The target is a putative enzyme from Acidobacteriota, and the sequence used may be only one of its domains. The binder is a 90-residue minibinder.

Target sequence: MTRSHRSMSANVNQHGATVNETRIRVRYAETDQMGVVYHANHFIWFEVGRVELLRRLGFTYKDMEREDDCFIAVVDARCRYKAPVHYDDEVVVRTYLKHVREKVIHFGYELRRADTGELLAEGETAHIVANAKMKPRALPEKYMNAFRAAVGK

Starting binder: MKKKKLEFYLYIPLSGFSGINVRNGQQAFISKIALLYKGDSVSISFPNADDDESMEIKVTFESEDGDFSEEEALKIFKEATEEMIKVLKS

The two are predicted to dock like this:
């Protein structure tokens, strides 16, 4: 029986972590008058990638917040800008979980040009798990189990 | 290669702010820094995020060519702080 090699190789990194790819077409509003993307948009795109990774794992922020009083709040954010991004470029955000602990979740990001694969930026965010009042809490077990599997082996 | 690294710190009491406003404020701070900063890398940390009485903020700007002035970095840091405070109070 023949398996699809694309799903196993395209969406897992070298350490076995699940990678979500989100494709974005750069809009004019995201650029300055010279057509160069503002650095702020990289963090917005990382957030889009993070949201889509969670959907791939079967969860939404909305449901986590409403059903489980579970919020993930940024406590560390880093971006290294490698090359400029221009209006009407098509880019791919590759998002993955780096680490998960009882109360801390760490994501990694790569921004790549869709047609060439050129690395445009690298990013990391760390998040604390909290309730709606910003008090730390444990990540519920159903999310913990899914996230551990997504970090890989 | 000439690298320049500039670090800024801030402490903000959080008494009376909702958790949602705190989260949105942190996002606004990150977004404002990134909007204004044109250098090679930026790191933004909230080291005591588990403390609901105060917020510590650390920002590190790095540039390989060393052209980014301390005056410009401070201006960016101050503007981001002002934006965050508006959101904390909203």
């Amino acid at each position: 029986m023949t398996r699809s090699h694309r799903s196993m190789s395209a969406n897992v990194n070298q350490h076995g972590a699940t990678v979500n790819e989100t494709r974005i077409r750069v809009r004019y509003a995201e650029t300055d008058q010279m057509g160069v993307v503002y650095h702020a948009n990289h963090f917005i795109w990382f957030e889009v990638g993070r949201v889509e990774l969670l959907r791939r794992l079967g969860f939404t922020y909305k449901d986590m917040e409403r059903e489980d009083d579970c919020f993930i709040a940024v406590v560390d954010a880093r971006c290294r800008y490698k090359a400029p991004v221009h209006y009407d470029d098509e880019v791919v955000v590759r998002t993955y979980l780096k680490h998960v602990r009882e109360k801390v979740i760490h994501f990694g990001y790569e921004l790549r040009r869709a047609d060439t694969g050129e690395l445009l930026a690298e990013g990391e965010t760390a998040h604390i798990v909290a309730n709606a009042k910003m008090k730390p809490r444990a990540l519920p077990e159903k999310y913990m189990n899914a996230f551990r599997a997504a970090v890989g082996k | 290669m000439k690298k320049k690294k500039l670090e800024f710190y801030l402490y903000i009491p959080l008494s009376g702010f909702s958790g949602i406003n705190v989260r949105n404020g942190q996002q606004a701070f990150i977004s404002k820094i990134a909007l204004l900063y044109k250098g090679d890398s930026v790191s933004i940390s909230f080291p005591n995020a588990d403390d609901d009485e105060s917020m510590e903020i650390k920002v590190t700007f790095e540039s390989e060519d060393g052209d980014f002035s301390e005056e410009e970095a401070l201006k960016i840091f101050k503007e981001a702080t002002e934006e965050m405070i508006k959101v904390l109070k909203s």

Every structure here, and every stated effect on binding, comes from a structure prediction model and not from a laboratory test.

## Variant 1: A34Y

The first variant made one swap in the binder's helix 1, A34Y, and was predicted to destabilize the complex greatly. In the starting design, A34 packed against H39, A40 and F43 of the target, and its backbone hydrogen-bonded with that of A40. The model could not place Y34 with any confidence. The likely reason is size: a residue already close to three target side chains leaves little room for a large aromatic ring. The starting design remained the incumbent.

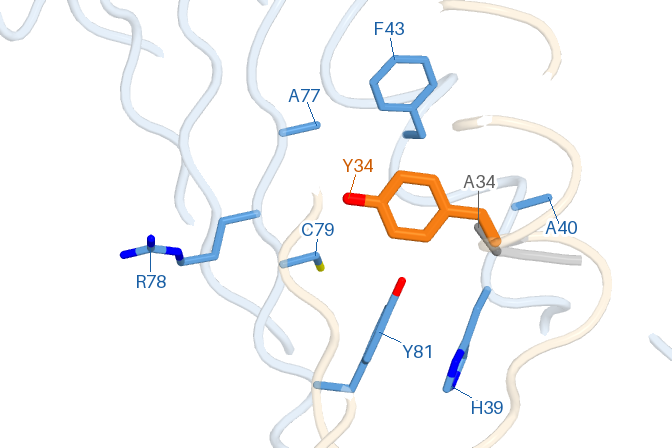
Close-up of A34Y, with the old side chain in gray, the new one in orange and target residues H39, A40, F43, A77, R78, C79 and Y81 in blue. In every panel, a dashed line is a polar contact in that particular model; some don't hold up in repeat predictions, and the text doesn't count them.

## Variant 2: S41E

S41E, on the binder's strand 2, was predicted to stabilize the complex by a large margin. S41 had packed on the target's R80, but its short side chain offered no charge. E41 kept that packing and added a salt bridge to R80. A longer side chain, with a charge opposite to arginine's, probably suits this spot better than serine. The swap was carried forward, making the E41 design the incumbent.

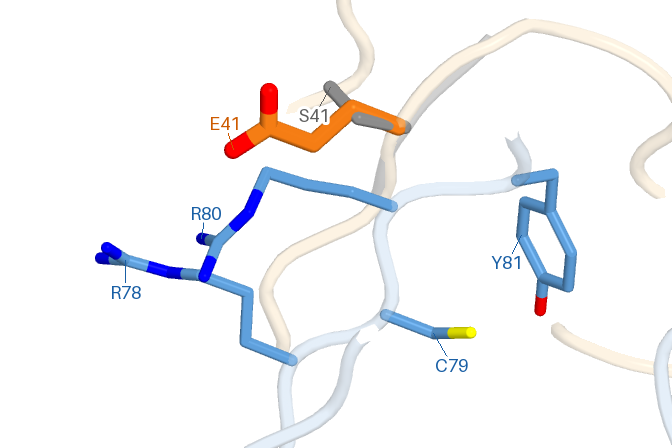
Close-up of S41E with target residues R78, C79, R80 and Y81.

## Variant 3: I30V

I30V removed a single carbon from a helix 1 side chain, and the model predicted a large destabilization. I30 had packed on V74 and A77 of the target; V30 packed on F43 instead. Nearby, the binder's L35 lost its packing on A40, while D52 gained packing on K135. The shorter side chain probably fills this greasy pocket less well. I30 stayed.

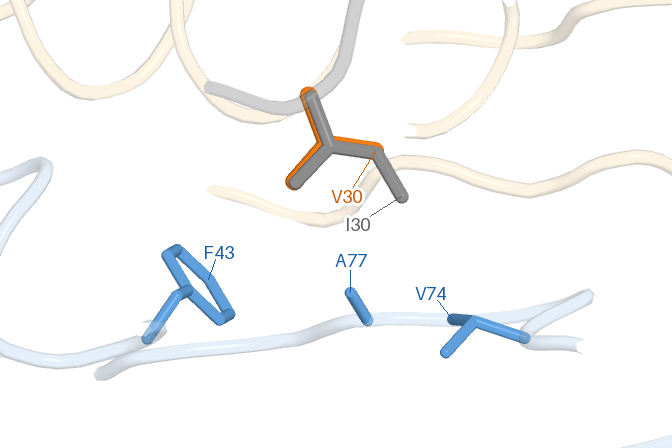
Close-up of I30V with target residues F43, V74 and A77.

## Variant 4: E41N and S43A

This variant paired two strand 2 swaps, E41N and S43A, and together they were predicted to destabilize the complex greatly. N41 still packed on the target's R80 but lost the salt bridge that E41 had made. A43 packed on R78, just as S43 had. The shorter, uncharged asparagine may be the weaker partner for R80, though the pair was not separated and S43A could have contributed. Neither swap was kept.

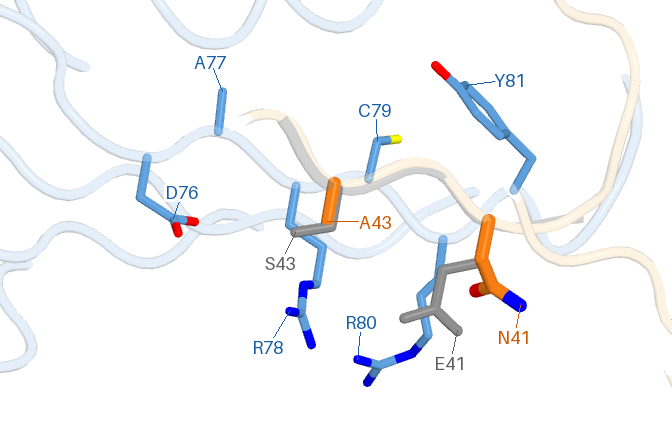
Close-up of E41N and S43A with target residues D76, A77, R78, C79, R80 and Y81.

## Variant 5: A34G and T60I

A34G returned to the helix 1 position of the first variant, and T60I changed a strand 3 residue with no steady target contact. The pair was predicted to stabilize the complex. Yet contacts mostly thinned: G34 lost the backbone hydrogen bond with A40 and only grazed A40, N41 and F43 of the target. Elsewhere in the binder, Y37 lost its backbone hydrogen bond to H39, and E41 its salt bridge with R80, while I44 began packing on F43. These contacts do not explain the gain, nor show which swap produced it. Both were carried forward.

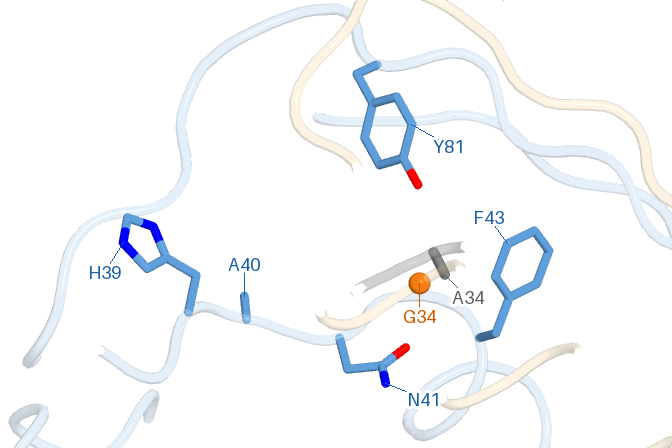
Close-up of A34G with target residues H39, A40, N41, F43 and Y81.

## Variant 6: G34L, E41Y and S45F

Three swaps came together here: G34L in helix 1, and E41Y and S45F on strand 2. The combination was predicted to destabilize the complex. L34 recovered the backbone hydrogen bond with the target's A40 and packed on A40 and F43. Y41 packed on C79 and R80, and F45 packed on D76 and R78, where S45 had hydrogen-bonded to D76. Meanwhile the binder's V42 and I44 lost their packing on F43. Bulk at position 34 may have crowded these neighbors, but the three swaps cannot be told apart. The incumbent was unchanged.

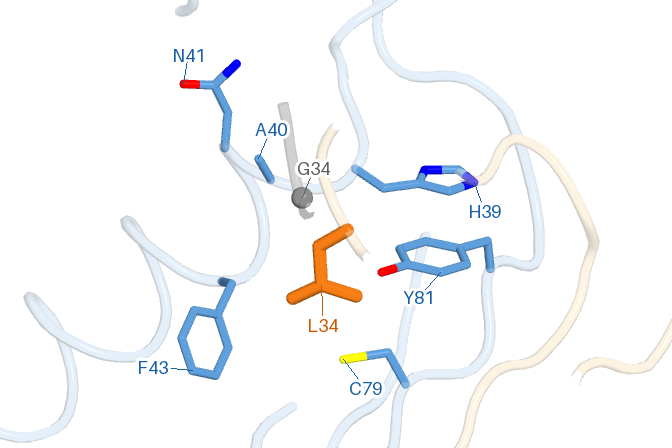
Close-up of G34L with target residues H39, A40, N41, F43, C79 and Y81.

## Variant 7: R23K and S31N

With R23K and S31N, both in helix 1, the complex was predicted to become more stable. R23 had bridged to the target's E65 and packed on A73. K23 gave up the salt bridge but packed on F71, A73 and M134. N31 kept the backbone hydrogen bond to N41 that S31 had made, and added packing on the target's I44. Nearby, the binder's Q26 side chain hydrogen-bonded to the backbone of V74, and Q27 packed on V74. The added packing may outweigh the lost salt bridge, though credit cannot be divided between the swaps. Both were carried forward.

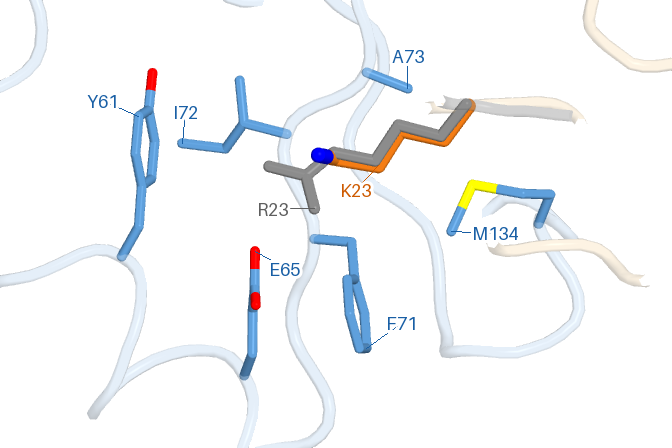
Close-up of R23K with target residues Y61, E65, F71, I72, A73 and M134.

## Variant 8: G34L and F46V

G34L was tried again, this time with F46V in the loop after strand 2, and the pair was predicted to destabilize the complex greatly. As before, L34 regained the backbone hydrogen bond with the target's A40 and packed on A40 and F43. V46 kept both the backbone hydrogen bond with V75 and the packing on it. Losses appeared elsewhere in the binder: I20 left F71, K23 left A73, and Q26 lost its bond to the backbone of V74. Leucine's bulk at 34 is again a plausible cause, but the smaller side chain at 46 may share the blame. G34 and F46 stayed.

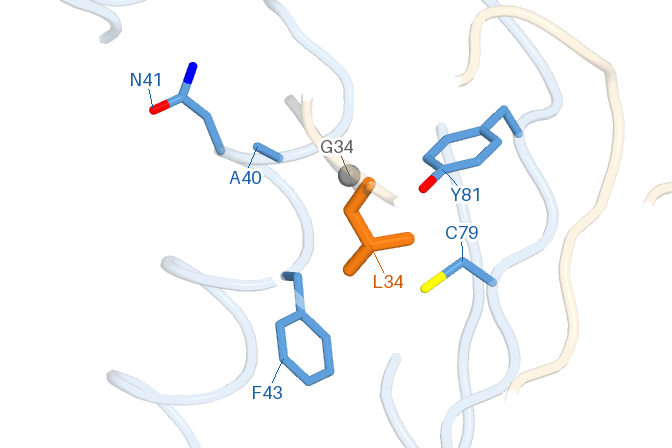
Close-up of G34L with target residues A40, N41, F43, C79 and Y81.

## Variant 9: K23H and I30L

K23H and I30L, both in helix 1, were together predicted to destabilize the complex. H23 held on to A73 and M134 of the target but lost F71. L30 kept F43 and A77 but lost V74. The binder's Q26 and Q27 also let go of V74, although F46 gained packing there. Leucine is as large as isoleucine but shaped differently, which may explain its poorer fit; the histidine could equally be responsible. Neither swap was adopted.

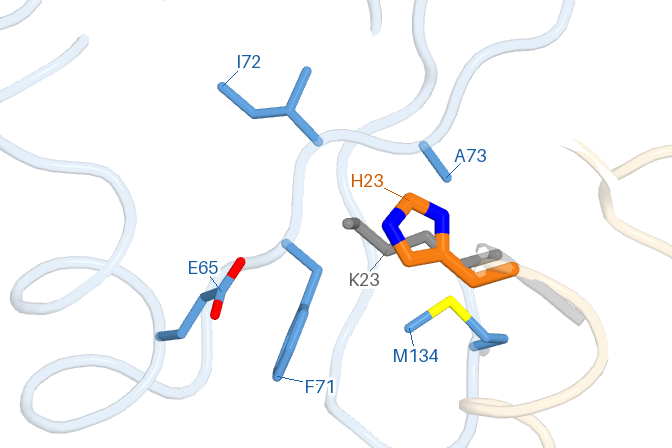
Close-up of K23H with target residues E65, F71, I72, A73 and M134.

## Variant 10: L35Y and S45L

L35Y, near the end of helix 1, and S45L, on strand 2, gave a variant predicted to destabilize the complex. L35 had only grazed Y38, H39 and N41 of the target, whereas Y35 packed on H39. S45 had lightly touched V75 and D76, and L45 packed on D76. Q26 and Q27 of the binder lost their contacts with V74. A greasy leucine is probably a poor partner for the charged D76, though L35Y may also have hurt. The incumbent held.

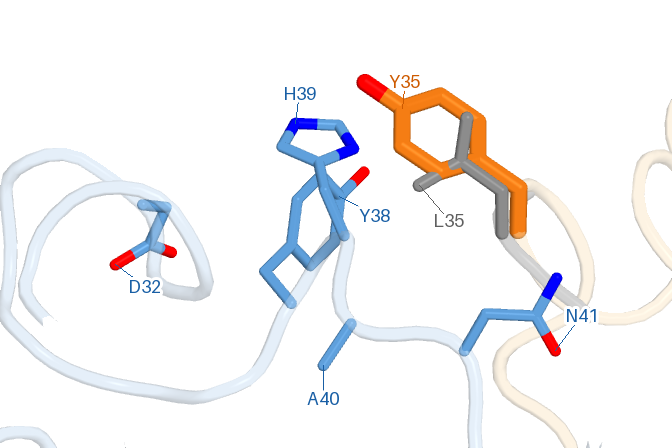
Close-up of L35Y with target residues D32, Y38, H39, A40 and N41.

## Variant 11: Y11K, Q26R and L35E

This variant combined Y11K on strand 1 with Q26R and L35E in helix 1, and was predicted to stabilize the complex. Position 11 had no steady target contact before or after. R26 lost the hydrogen bond that Q26 had made to the backbone of V74, and only brushed V74 and V75. E35 lightly touched N41 alone. The contacts do not account for the improvement, and no single swap can be credited. All three were carried forward.

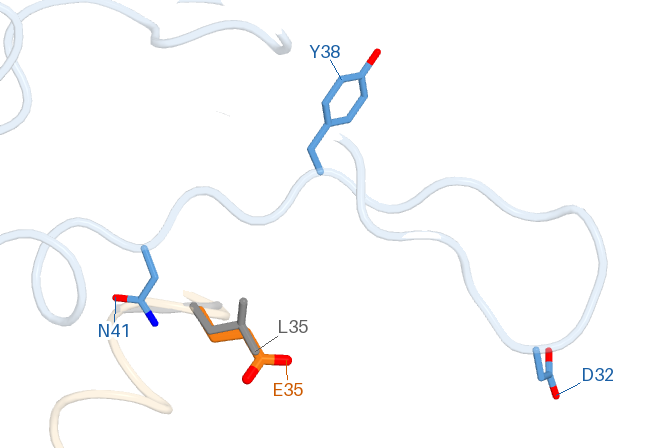
Close-up of L35E with target residues D32, Y38 and N41.

## Variant 12: I20V

I20V, a lone swap in helix 1, was predicted to leave the stability of the complex about the same. I20 had packed on F71 and A132 of the target; V20 only grazed A132. Valine is still greasy, which may be enough at this position. I20 was retained.

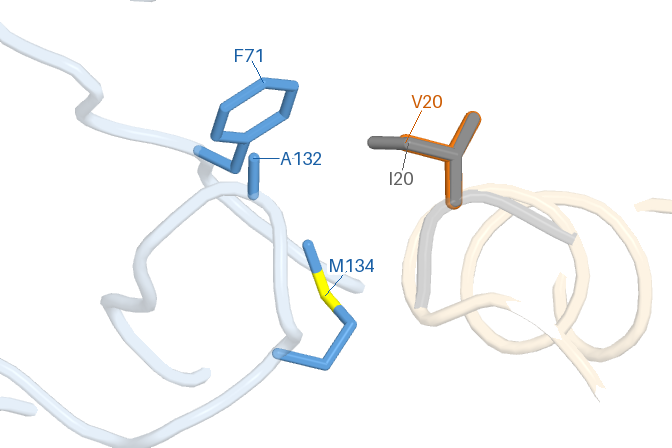
Close-up of I20V with target residues F71, A132 and M134.

## Variant 13: E41R and D50E

E41R on strand 2 and D50E in a loop together made almost no predicted difference to stability. R41 packed on the target's R80, as E41 had, while E50 only touched P136, on which D50 had packed. Two arginines would be expected to repel, so side-chain length may matter at position 41 as well as charge. The incumbent stayed as it was.

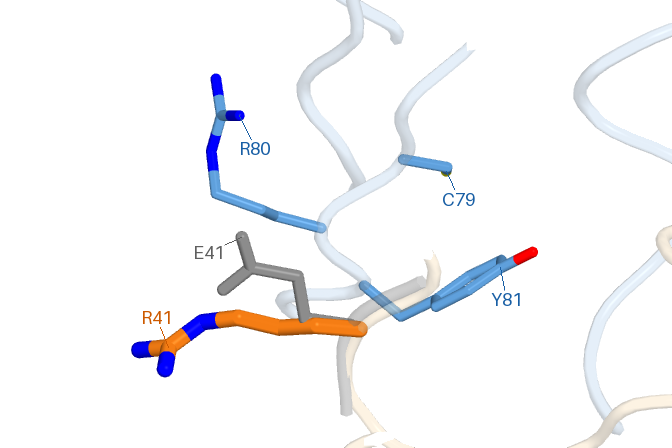
Close-up of E41R with target residues C79, R80 and Y81.

## Variant 14: R26Y, E41Y and A49S

R26Y in helix 1, E41Y on strand 2 and A49S in a loop left the predicted stability roughly level. Y26 packed on V74 and V75 of the target, which R26 had only brushed. Y41 packed on R78, C79 and R80, and S49 stayed packed on V75. The extra aromatic packing brought no clear net gain, and the contacts do not say why. None of the three was adopted.

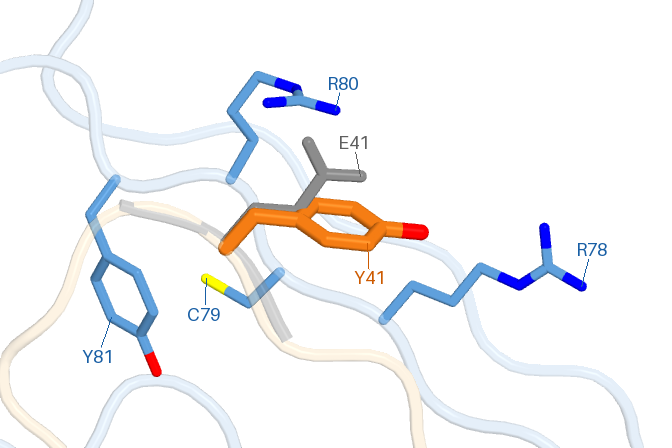
Close-up of E41Y with target residues R78, C79, R80 and Y81.

## Variant 15: R26K, I30F and E35L

Three helix 1 swaps, R26K, I30F and E35L, were together predicted to destabilize the complex greatly. K26 grazed V74 of the target. F30 kept V74 and A77 but lost F43, and L35 packed on Y38. E41 of the binder regained its salt bridge with R80, and S45 its hydrogen bond to D76, but I20 lost A132 and K23 lost both F71 and A73. The larger, flat ring at position 30 may fit the pocket poorly, although the other swaps could have contributed.

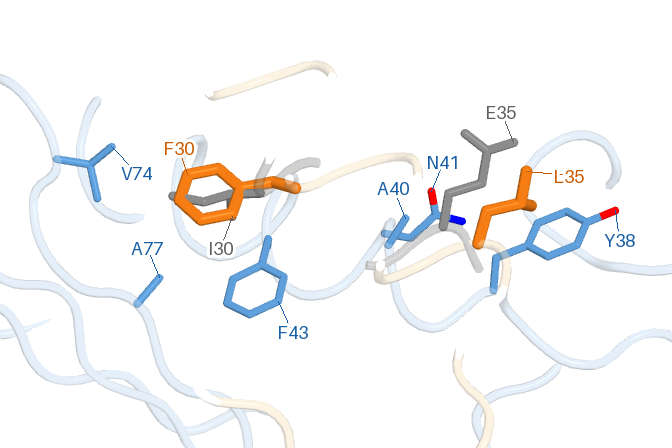
Close-up of I30F and E35L with target residues Y38, A40, N41, F43, V74 and A77.

## The final design

The best design overall was variant 11, predicted to form a far more stable complex than the starting binder. It carries Y11K, R23K, Q26R, S31N, A34G, L35E, S41E and T60I.

Final binder: MKKKKLEFYLKIPLSGFSGINVKNGRQAFINKIGELYKGDEVSISFPNADDDESMEIKVIFESEDGDFSEEEALKIFKEATEEMIKVLKS

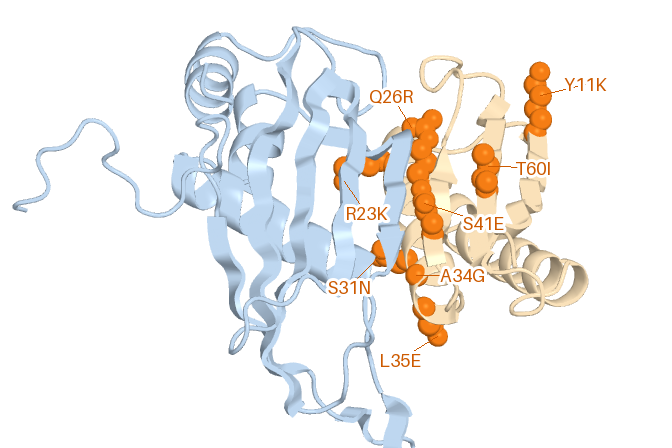
The whole final complex, with the target in pale blue, the binder in pale orange and the side chains that differ from the start as orange spheres.

## What this target wants from a binder

The modelled interface rests on two parts of the binder. Strand 2 and the loop after it run backbone hydrogen bonds along the target's V75 to Y81, while helix 1 covers F43, F71, A73 and V74.

In helix 1, the predictions favor isoleucine at position 30, against F43, V74 and A77. Valine alone was costly, and leucine and phenylalanine both appeared in losing combinations. Position 34 favors a very small residue: tyrosine alone did badly, leucine sat in two losing combinations, and glycine arrived in a winning pair. Lysine at 23, packed on F71, A73 and M134, looks suitable, but it was only tested alongside other swaps. At 35, glutamate came in with a gain, while tyrosine and leucine came in with losses, which hints at a polar preference. Position 20 tolerates either isoleucine or valine.

On strand 2, position 41 favors a long side chain over R80. Glutamate clearly beat serine, arginine and tyrosine were about level with it in combinations, and asparagine appeared in a poor pair. The salt bridge may help but does not seem essential, since the design improved even when it was lost. At 45, next to D76, the predictions lean toward keeping the small, polar serine over phenylalanine or leucine, and at 46 toward keeping phenylalanine on V75, though neither position was tested alone.

The main thing to avoid is bulk at position 34, even when it adds contacts. More contacts did not reliably mean a more stable predicted complex.